The target is a histidine triad (HIT) family protein.

Target sequence: MFARADCVFCAIEAGDAPAKIVARWLDAIAFTPLNPVTPGHTLVIPRVHVPDAVTDPAVTAATMHRAAGFAHEAFDHCNLITSVGEPATQTVFHLHIHVVPRTAGDGLLLPWTPQHAARYLTQD

Starting binder sequence: SMREVYGQLERLYDRLVAEGRSEDEIRKALVRRMLEWLAREGEDVPREEVDAFIRNNVLSVLRRR

Predicted complex (target, then binder):
């Protein structure tokens, strides 16, 4: 099935749920998440429903192509992040790529941010 | 809507598989159907982009069923 009735991202793609769409392609759309973590934080999703980045690598490659092109035009620095599974914090099981614009000192932490590394070294 | 065209592509795929058509014939038929739908929607999308969409999104999903 190319879409699922119980998927909020499928509903956004179909125009059945509200979202601020910022880009459209034949194979993907880009929209603003409800709670952006940095100015310009964008989600890029395939129009077809696949649950995550590892289920269908061809769809993932096409989606990443659009995310990279969007980021290239829009931002000097960003993270491109996708999470697979609930332990990796995935809550909507429709592949989405976070384009997270970054600036020096913005305070956004990643697993390898020095504060995180120090935490692992000093905590049990 | 994209949901409408996805339904059309899925039905066409299933019919052509049942008819024993080759994978290349099926791909070309889906590309043509998508181009026709895009034309009715007023969209002028290059054939190569539609072909990539059919190969990488539509056929990838249908073959996993």
């Amino acid at each position: 099935m190319f879409a699922r009735a119980d998927c909020v991202f499928c509903a956004i793609e179909a125009g059945d749920a509200p979202a601020k769409i910022v880009a459209r392609w034949l194979d993907a759309i880009a929209f603003t998440p409800l709670n952006p973590v940095t100015p310009g934080h964008t989600l890029v999703i395939p129009r077809v429903h696949v649950p995550d980045a590892v289920t269908d690598p061809a769809v993932t490659a096409a989606t990443m192509h659009r995310a990279a092109g969007f980021a290239h035009e829009a931002f000097d620095h960003c993270n491109l992040i996708t999470s697979v599974g609930e332990p990796a914090t995935q809550t909507v099981f429709h592949l989405h790529i976070h384009v997270v614009p970054r600036t020096a000192g913005d305070g956004l932490l990643l697993p390898w941010t020095p504060q995180h590394a120090a935490r692992y070294l000093t905590q049990d | 809507s994209m949901r409408e065209v996805y339904g059309q592509l899925e039905r066409l795929y299933d019919r052509l598989v049942a008819e024993g058509r080759s994978e290349d014939e099926i791909r070309k038929a889906l590309v043509r159907r998508m181009l026709e739908w895009l034309a009715r929607e007023g969209e002028d999308v290059p054939r190569e982009e539609v072909d990539a969409f059919i190969r990488n999104n539509v056929l990838s999903v249908l073959r996993r069923r």

All structures and binding effects described here were predicted by computation, and none was measured in an experiment.

Step 1 combined Arg3Val, Tyr6Leu and Arg64Thr in the starting binder, and computed binding fell sharply. Arg3 had made no steady contact, but Tyr6 in helix 1 had rested against target Phe2 and Val48. Arg64 in helix 3 had formed a salt bridge with target Asp56 and a hydrogen bond to the backbone of target Thr55. The variant could not be placed reliably, and the loss could not be assigned to any one edit.

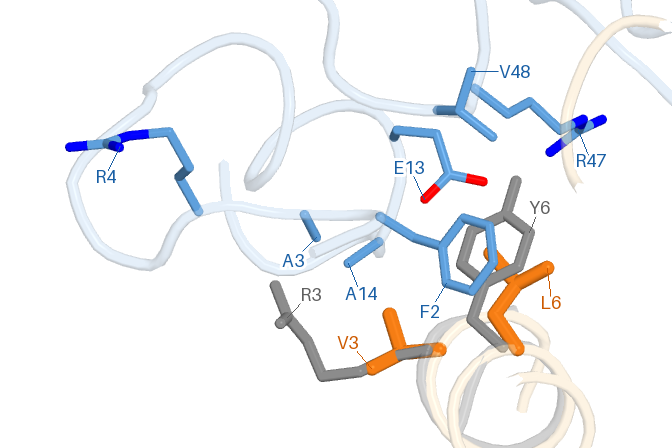
Arg3Val and Tyr6Leu are overlaid on the parent's pose near target Phe2, Glu13, Arg47 and Val48, with old side chains gray, new ones orange and target residues blue. Dashes in these pictures mark polar contacts in a single prediction; only those that persist from model to model count as bonds in the text.

Step 2 tried Asn57Ser in helix 3, which was expected to hurt binding badly. Asn57 had packed against target Val48. With the shorter serine, no dependable binding mode emerged, so the contacts offered little explanation.

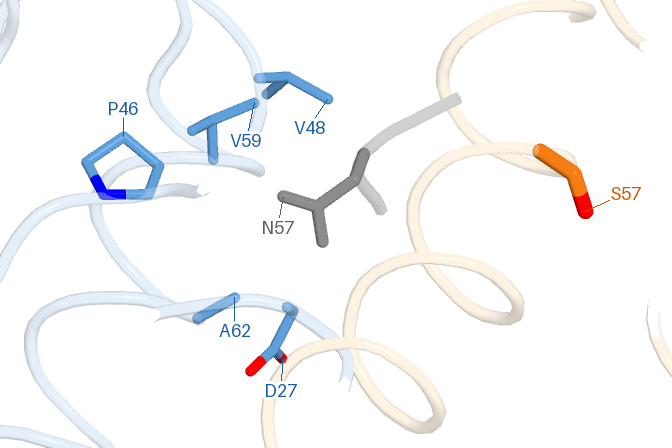
Asn57Ser is overlaid on the parent's pose near target Asp27, Val48 and Val59.

With Phe53Arg in step 3, computed binding dropped steeply. Phe53 in helix 3 had lain against target loop residues Leu26 and Asp27. Arginine could in principle pair with the aspartate, but the model found no convincing complex, suggesting that the nonpolar ring mattered more than a complementary charge.

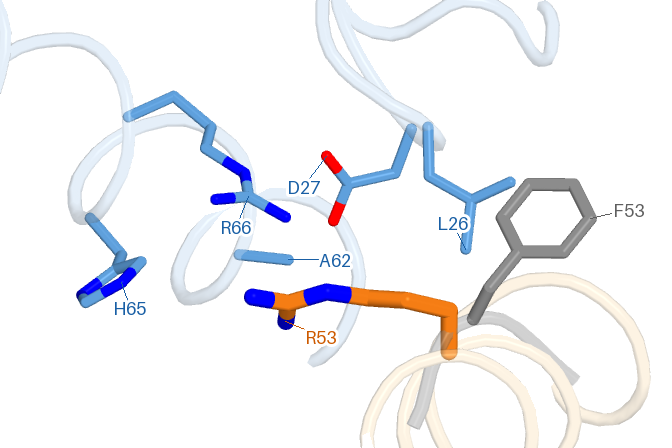
Phe53Arg is shown with target Leu26, Asp27 and Arg66.

Step 4, Phe53Lys, also sent computed binding far down. Again the binder's placement became uncertain. A flexible, charged chain was probably a poor substitute for a flat ring against target Leu26.

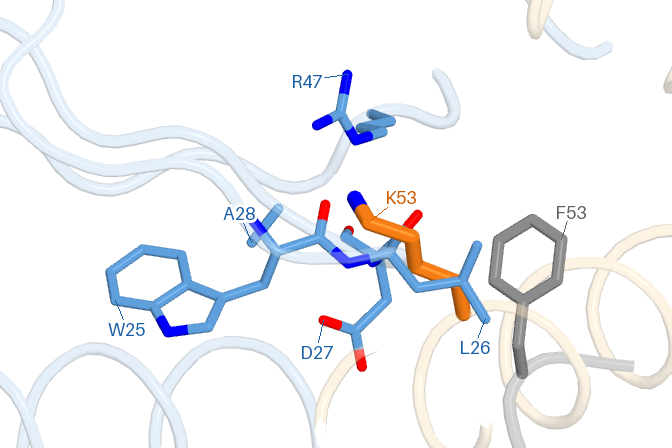
Phe53Lys is overlaid on the parent's pose near target Trp25, Leu26 and Asp27.

Step 5 made Tyr6Phe, and computed binding rose sharply. The ring kept its contacts with target Phe2 and Val48 and now also met target Arg47. Removing the hydroxyl may have let it settle closer without burying a polar group in a largely nonpolar patch. This variant became the parent.

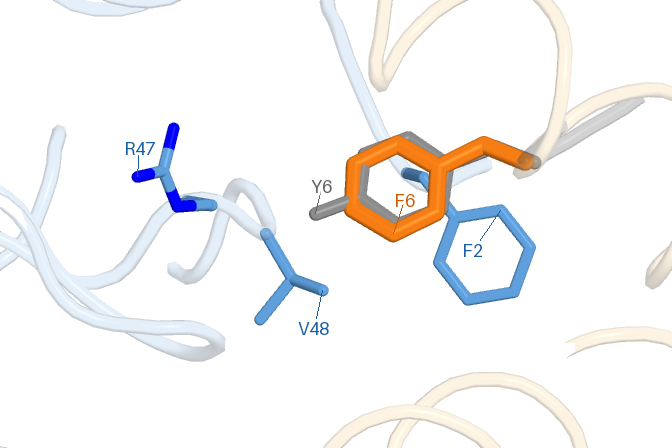
Tyr6Phe is shown with target Phe2, Arg47 and Val48.

Glu49Tyr, in step 6, was expected to hurt considerably. Glu49 in helix 3 had formed a salt bridge with Arg66 on a target helix. Tyrosine gave up that charge pair and only grazed target Leu26, which probably accounted for the loss.

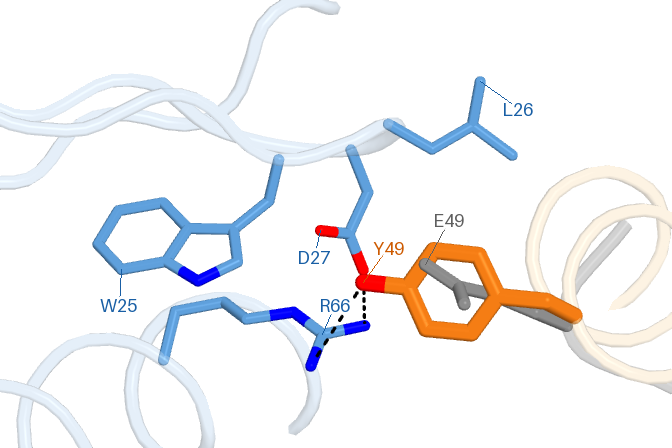
Glu49Tyr is shown with target Leu26 and Arg66.

In step 7, Phe53Tyr lowered computed binding by a wide margin. Tyrosine lay against target Leu26 and Asp27 just as phenylalanine had, so the contacts did not explain the drop. The added hydroxyl may have been hard to accommodate.

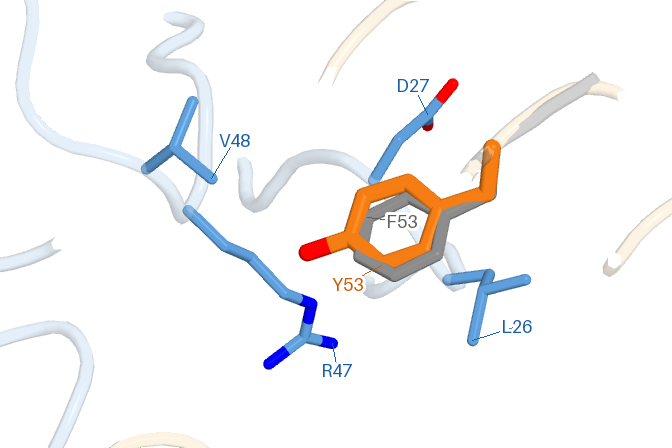
Phe53Tyr is shown with target Leu26 and Asp27.

Step 8 introduced Glu49Asn, and computed binding went down heavily. The short, neutral amide lost the salt bridge to target Arg66 and made only glancing contact with target Leu26. Since a large and a small neutral residue had fared alike, the negative charge seemed to be what this position needed.

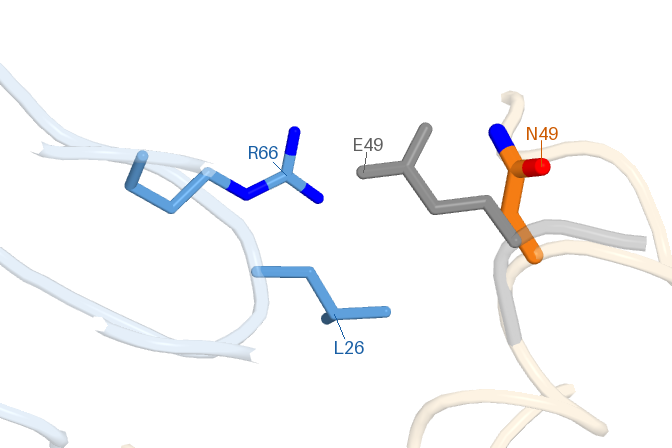
Glu49Asn is shown with target Leu26 and Arg66.

Val58Ile in step 9 was expected to help. Both residues packed from helix 3 against target Phe2, and isoleucine's extra carbon plausibly filled the space beside that ring more completely. The edit joined Tyr6Phe in the parent.

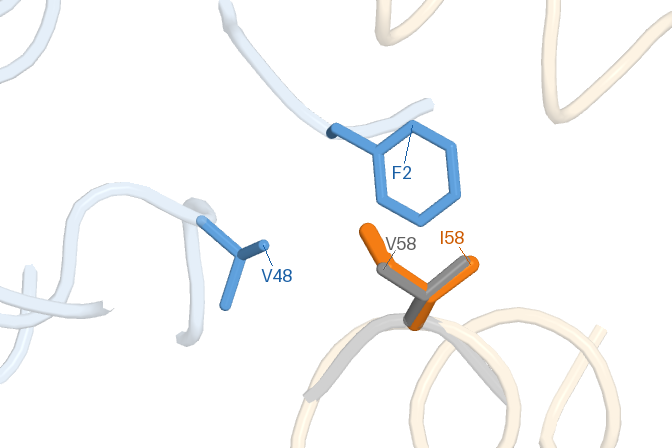
Val58Ile is shown with target Phe2 and Val48.

Step 10 tested Phe53Trp, and computed binding was much lower. The larger ring still met target Leu26 and Asp27, with no change of partners to account for the result. Taken with the tyrosine variant, this suggested that the site needed phenylalanine's particular size and shape, and that being aromatic was not enough.

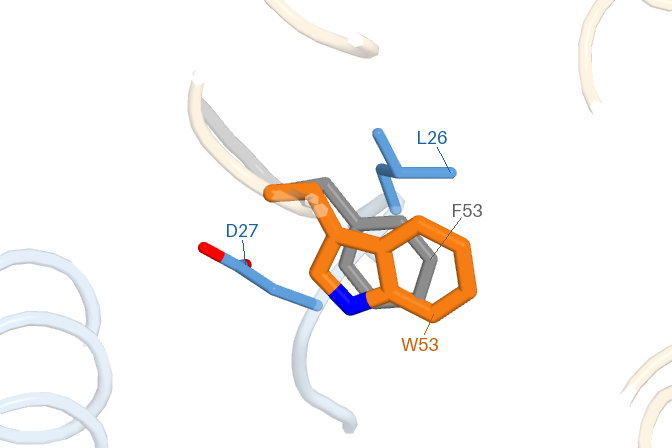
Phe53Trp is shown with target Leu26 and Asp27.

Step 11 returned to Asn57Ser, and computed binding stayed about level. Serine contacted target Val48 as asparagine had, and the parent was retained. The same edit had been very costly in step 2, before Phe6 and Ile58 were present. Their packing may have made the interface more tolerant of changes elsewhere.

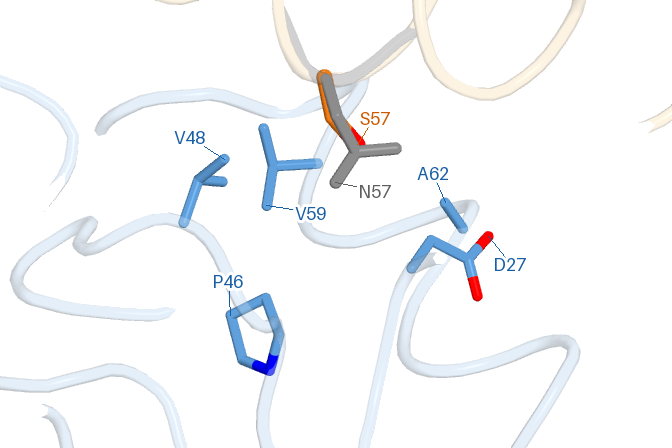
Asn57Ser is shown with target Asp27, Val48 and Val59.

Step 12 brought together Phe53Asp, Asn57Asp and Arg64Gly, a set expected to hurt severely. It removed the ring that had covered target Leu26, put a charge where the parent met target Val48, and deleted the partner of target Asp56. The new aspartates might also have been repelled by target Asp27. No reliable complex was predicted, and these possible causes could not be separated.

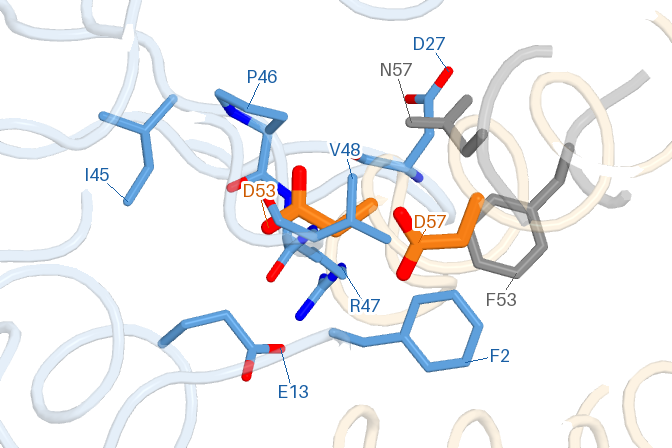
Phe53Asp and Asn57Asp are overlaid on the parent's pose near target Asp27, Arg47 and Val48.

Computed binding went down with Glu10Val in step 13, though less dramatically. Glu10 in helix 1 had leaned on target Met1, whereas valine touched target Phe2 instead. The short, branched side chain may have been a poorer fit, and valine also favors a helix less than glutamate does.

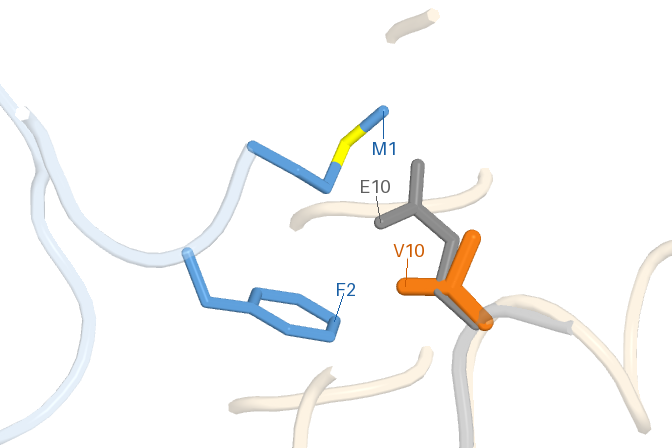
Glu10Val is shown with target Met1 and Phe2.

Step 14 combined Glu49Asp, Phe53His and Val61Ile, and computed binding fell a long way. In the parent, Glu49 had touched target Leu26 while pairing with target Arg66, Phe53 had covered target Leu26 and Asp27, and Val61 had nestled among target Met1, Phe2 and Val48. The variant's position on the target was unresolved. A shorter acid, a more polar ring or a bulkier residue at 61 could each have contributed.

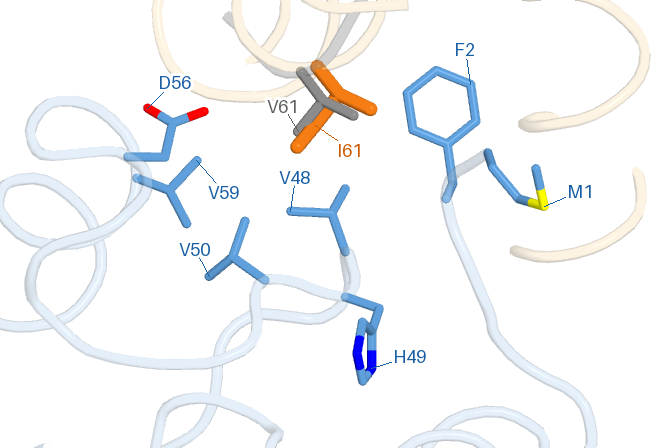
Val61Ile is shown with target Met1, Phe2, Val48 and Val50.

Asn56His, in step 15, left computed binding essentially unchanged. Both side chains, projecting from helix 3, merely brushed Ala58 and Val59 on a target helix. The position appeared peripheral, and the edit was not kept.

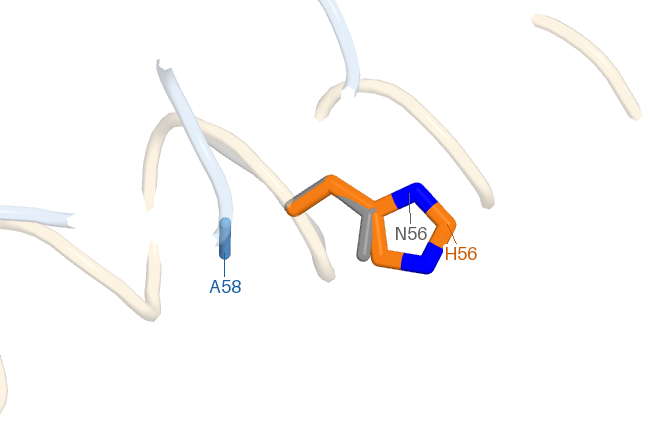
Asn56His is shown with target Ala58.

Step 16 made Trp37Tyr, Arg47Glu and Asn57Ser together, and computed binding went up. Binder positions 37 in helix 2 and 47 in helix 3 had no steady target contact before or after, and Ser57 kept the contact with target Val48. Elsewhere, binder Val50 began to pack against target Leu26. Asn57Ser alone had made little difference on this parent, so the other edits or the combination may have subtly adjusted how the helices sat. All three were carried forward.

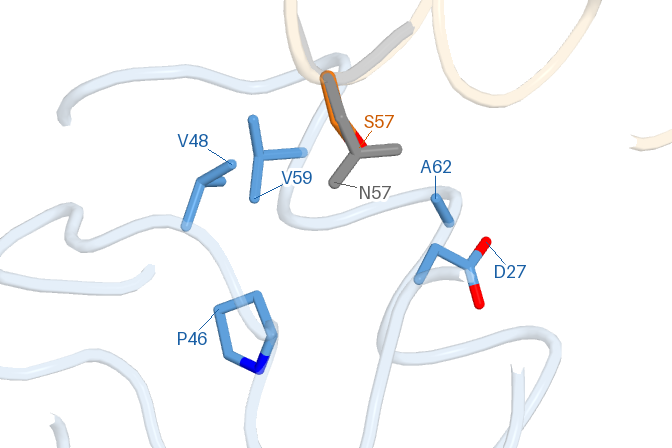
Asn57Ser is shown with target Asp27, Val48 and Val59.

In step 17, Val50Ala, Phe53Ala and Leu62Tyr were together expected to hurt greatly. Ala50 scarcely reached target Leu26, although Ala53 still touched target Leu26 and Asp27, and Tyr62 met target Phe2 as leucine had. Binder Arg3 gained a contact with target Ala14, but Met2 lost target Glu13, Phe6 lost target Val48, and the Glu49 salt bridge to target Arg66 broke. Such scattered changes suggested that the whole binder had shifted, with no single edit identifiable as the cause.

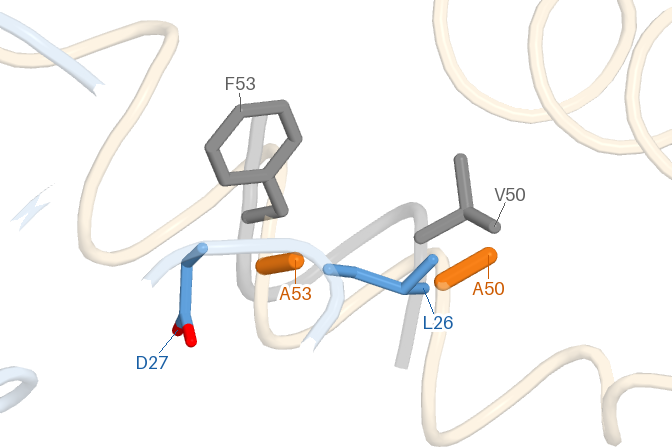
Val50Ala and Phe53Ala are shown with target Leu26 and Asp27.

Step 18 applied Arg3Gln, Phe6Met and Phe53Trp, and computed binding declined steeply. In this parent, Arg3 had formed a salt bridge with target Asp16, while neutral glutamine touched target Ala14 instead. Met6 kept target Phe2 but lost target Arg47 and Val48, and Trp53 remained on target Leu26 and Asp27. Binder Met2, Val50 and Ser57 also came away from target Glu13, Leu26 and Val48, respectively. Phe53Trp had been very costly by itself on an earlier parent, so the share of the other edits remained unclear.

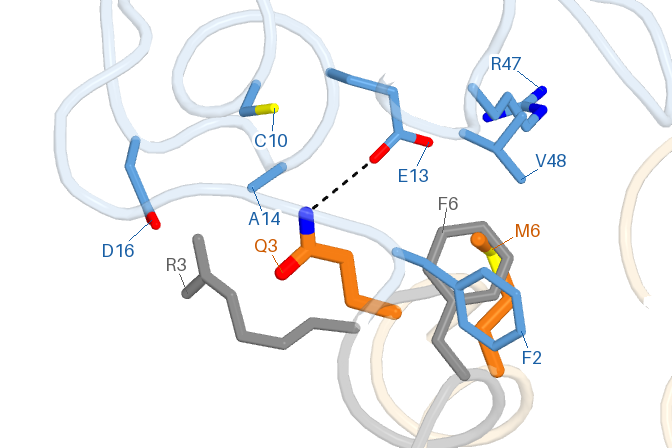
Arg3Gln and Phe6Met are shown with target Phe2, Ala14, Asp16, Arg47 and Val48.

Step 19, Arg64Tyr, brought computed binding down. Arginine had both packed against target Asp56 and formed a salt bridge with it. Tyrosine kept the packing and extended to target Pro57, but the added surface apparently did not make up for the lost charge pair.

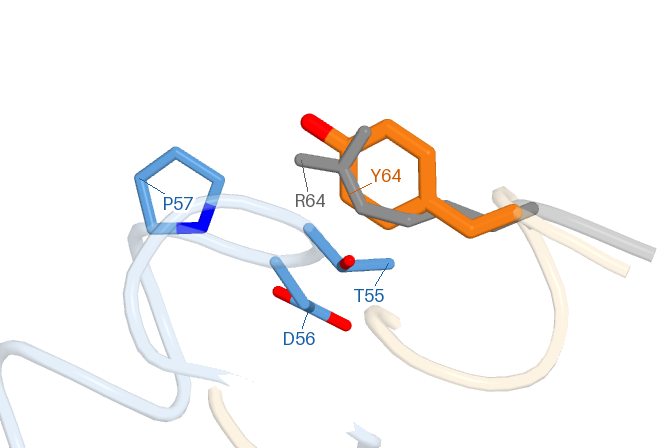
Arg64Tyr is shown with target Thr55, Asp56 and Pro57.

The best design was the parent established in step 16, carrying Tyr6Phe, Trp37Tyr, Arg47Glu, Asn57Ser and Val58Ile. Its computed binding was far above that of the starting binder, and its interface was predicted with confidence.

Final binder sequence: SMREVFGQLERLYDRLVAEGRSEDEIRKALVRRMLEYLAREGEDVPEEEVDAFIRNSILSVLRRR

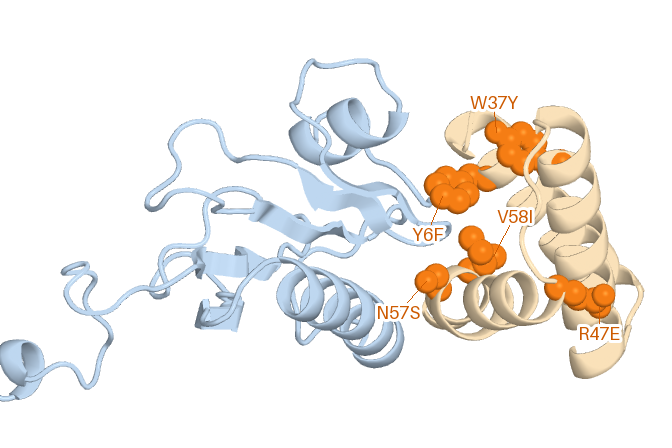
The final complex is shown with the target in pale blue, the binder in pale orange and side chains that differ from the start as orange spheres.

Overall, the predictions favored close nonpolar packing on two patches of target loops. Around target Met1, Phe2 and Val48, the binder presented Phe6, Ile58, Val61 and Leu62, with Glu10 and Arg65 flanking Met1. Phenylalanine was preferred to tyrosine at binder position 6, and isoleucine to valine at 58. At target Leu26 and Asp27, the predictions favored Phe53, with binder Leu38 and Val50 also against the leucine. Every single replacement tried at 53, whether basic or aromatic, was expected to hurt greatly.

Beside those patches, the predictions favored keeping complementary charges: glutamate at binder position 49 for target Arg66, and arginine at 64 for target Asp56, which also received a hydrogen bond from binder Ser60. Binder Arg3 paired with target Asp16, though it was never edited alone. Binder position 56 tolerated histidine, and 57 accepted serine once Phe6 and Ile58 were in place. The changes to avoid, by these predictions, were replacing Phe53, trading the salt bridge at 49 or 64 for a neutral side chain, and putting valine in place of Glu10.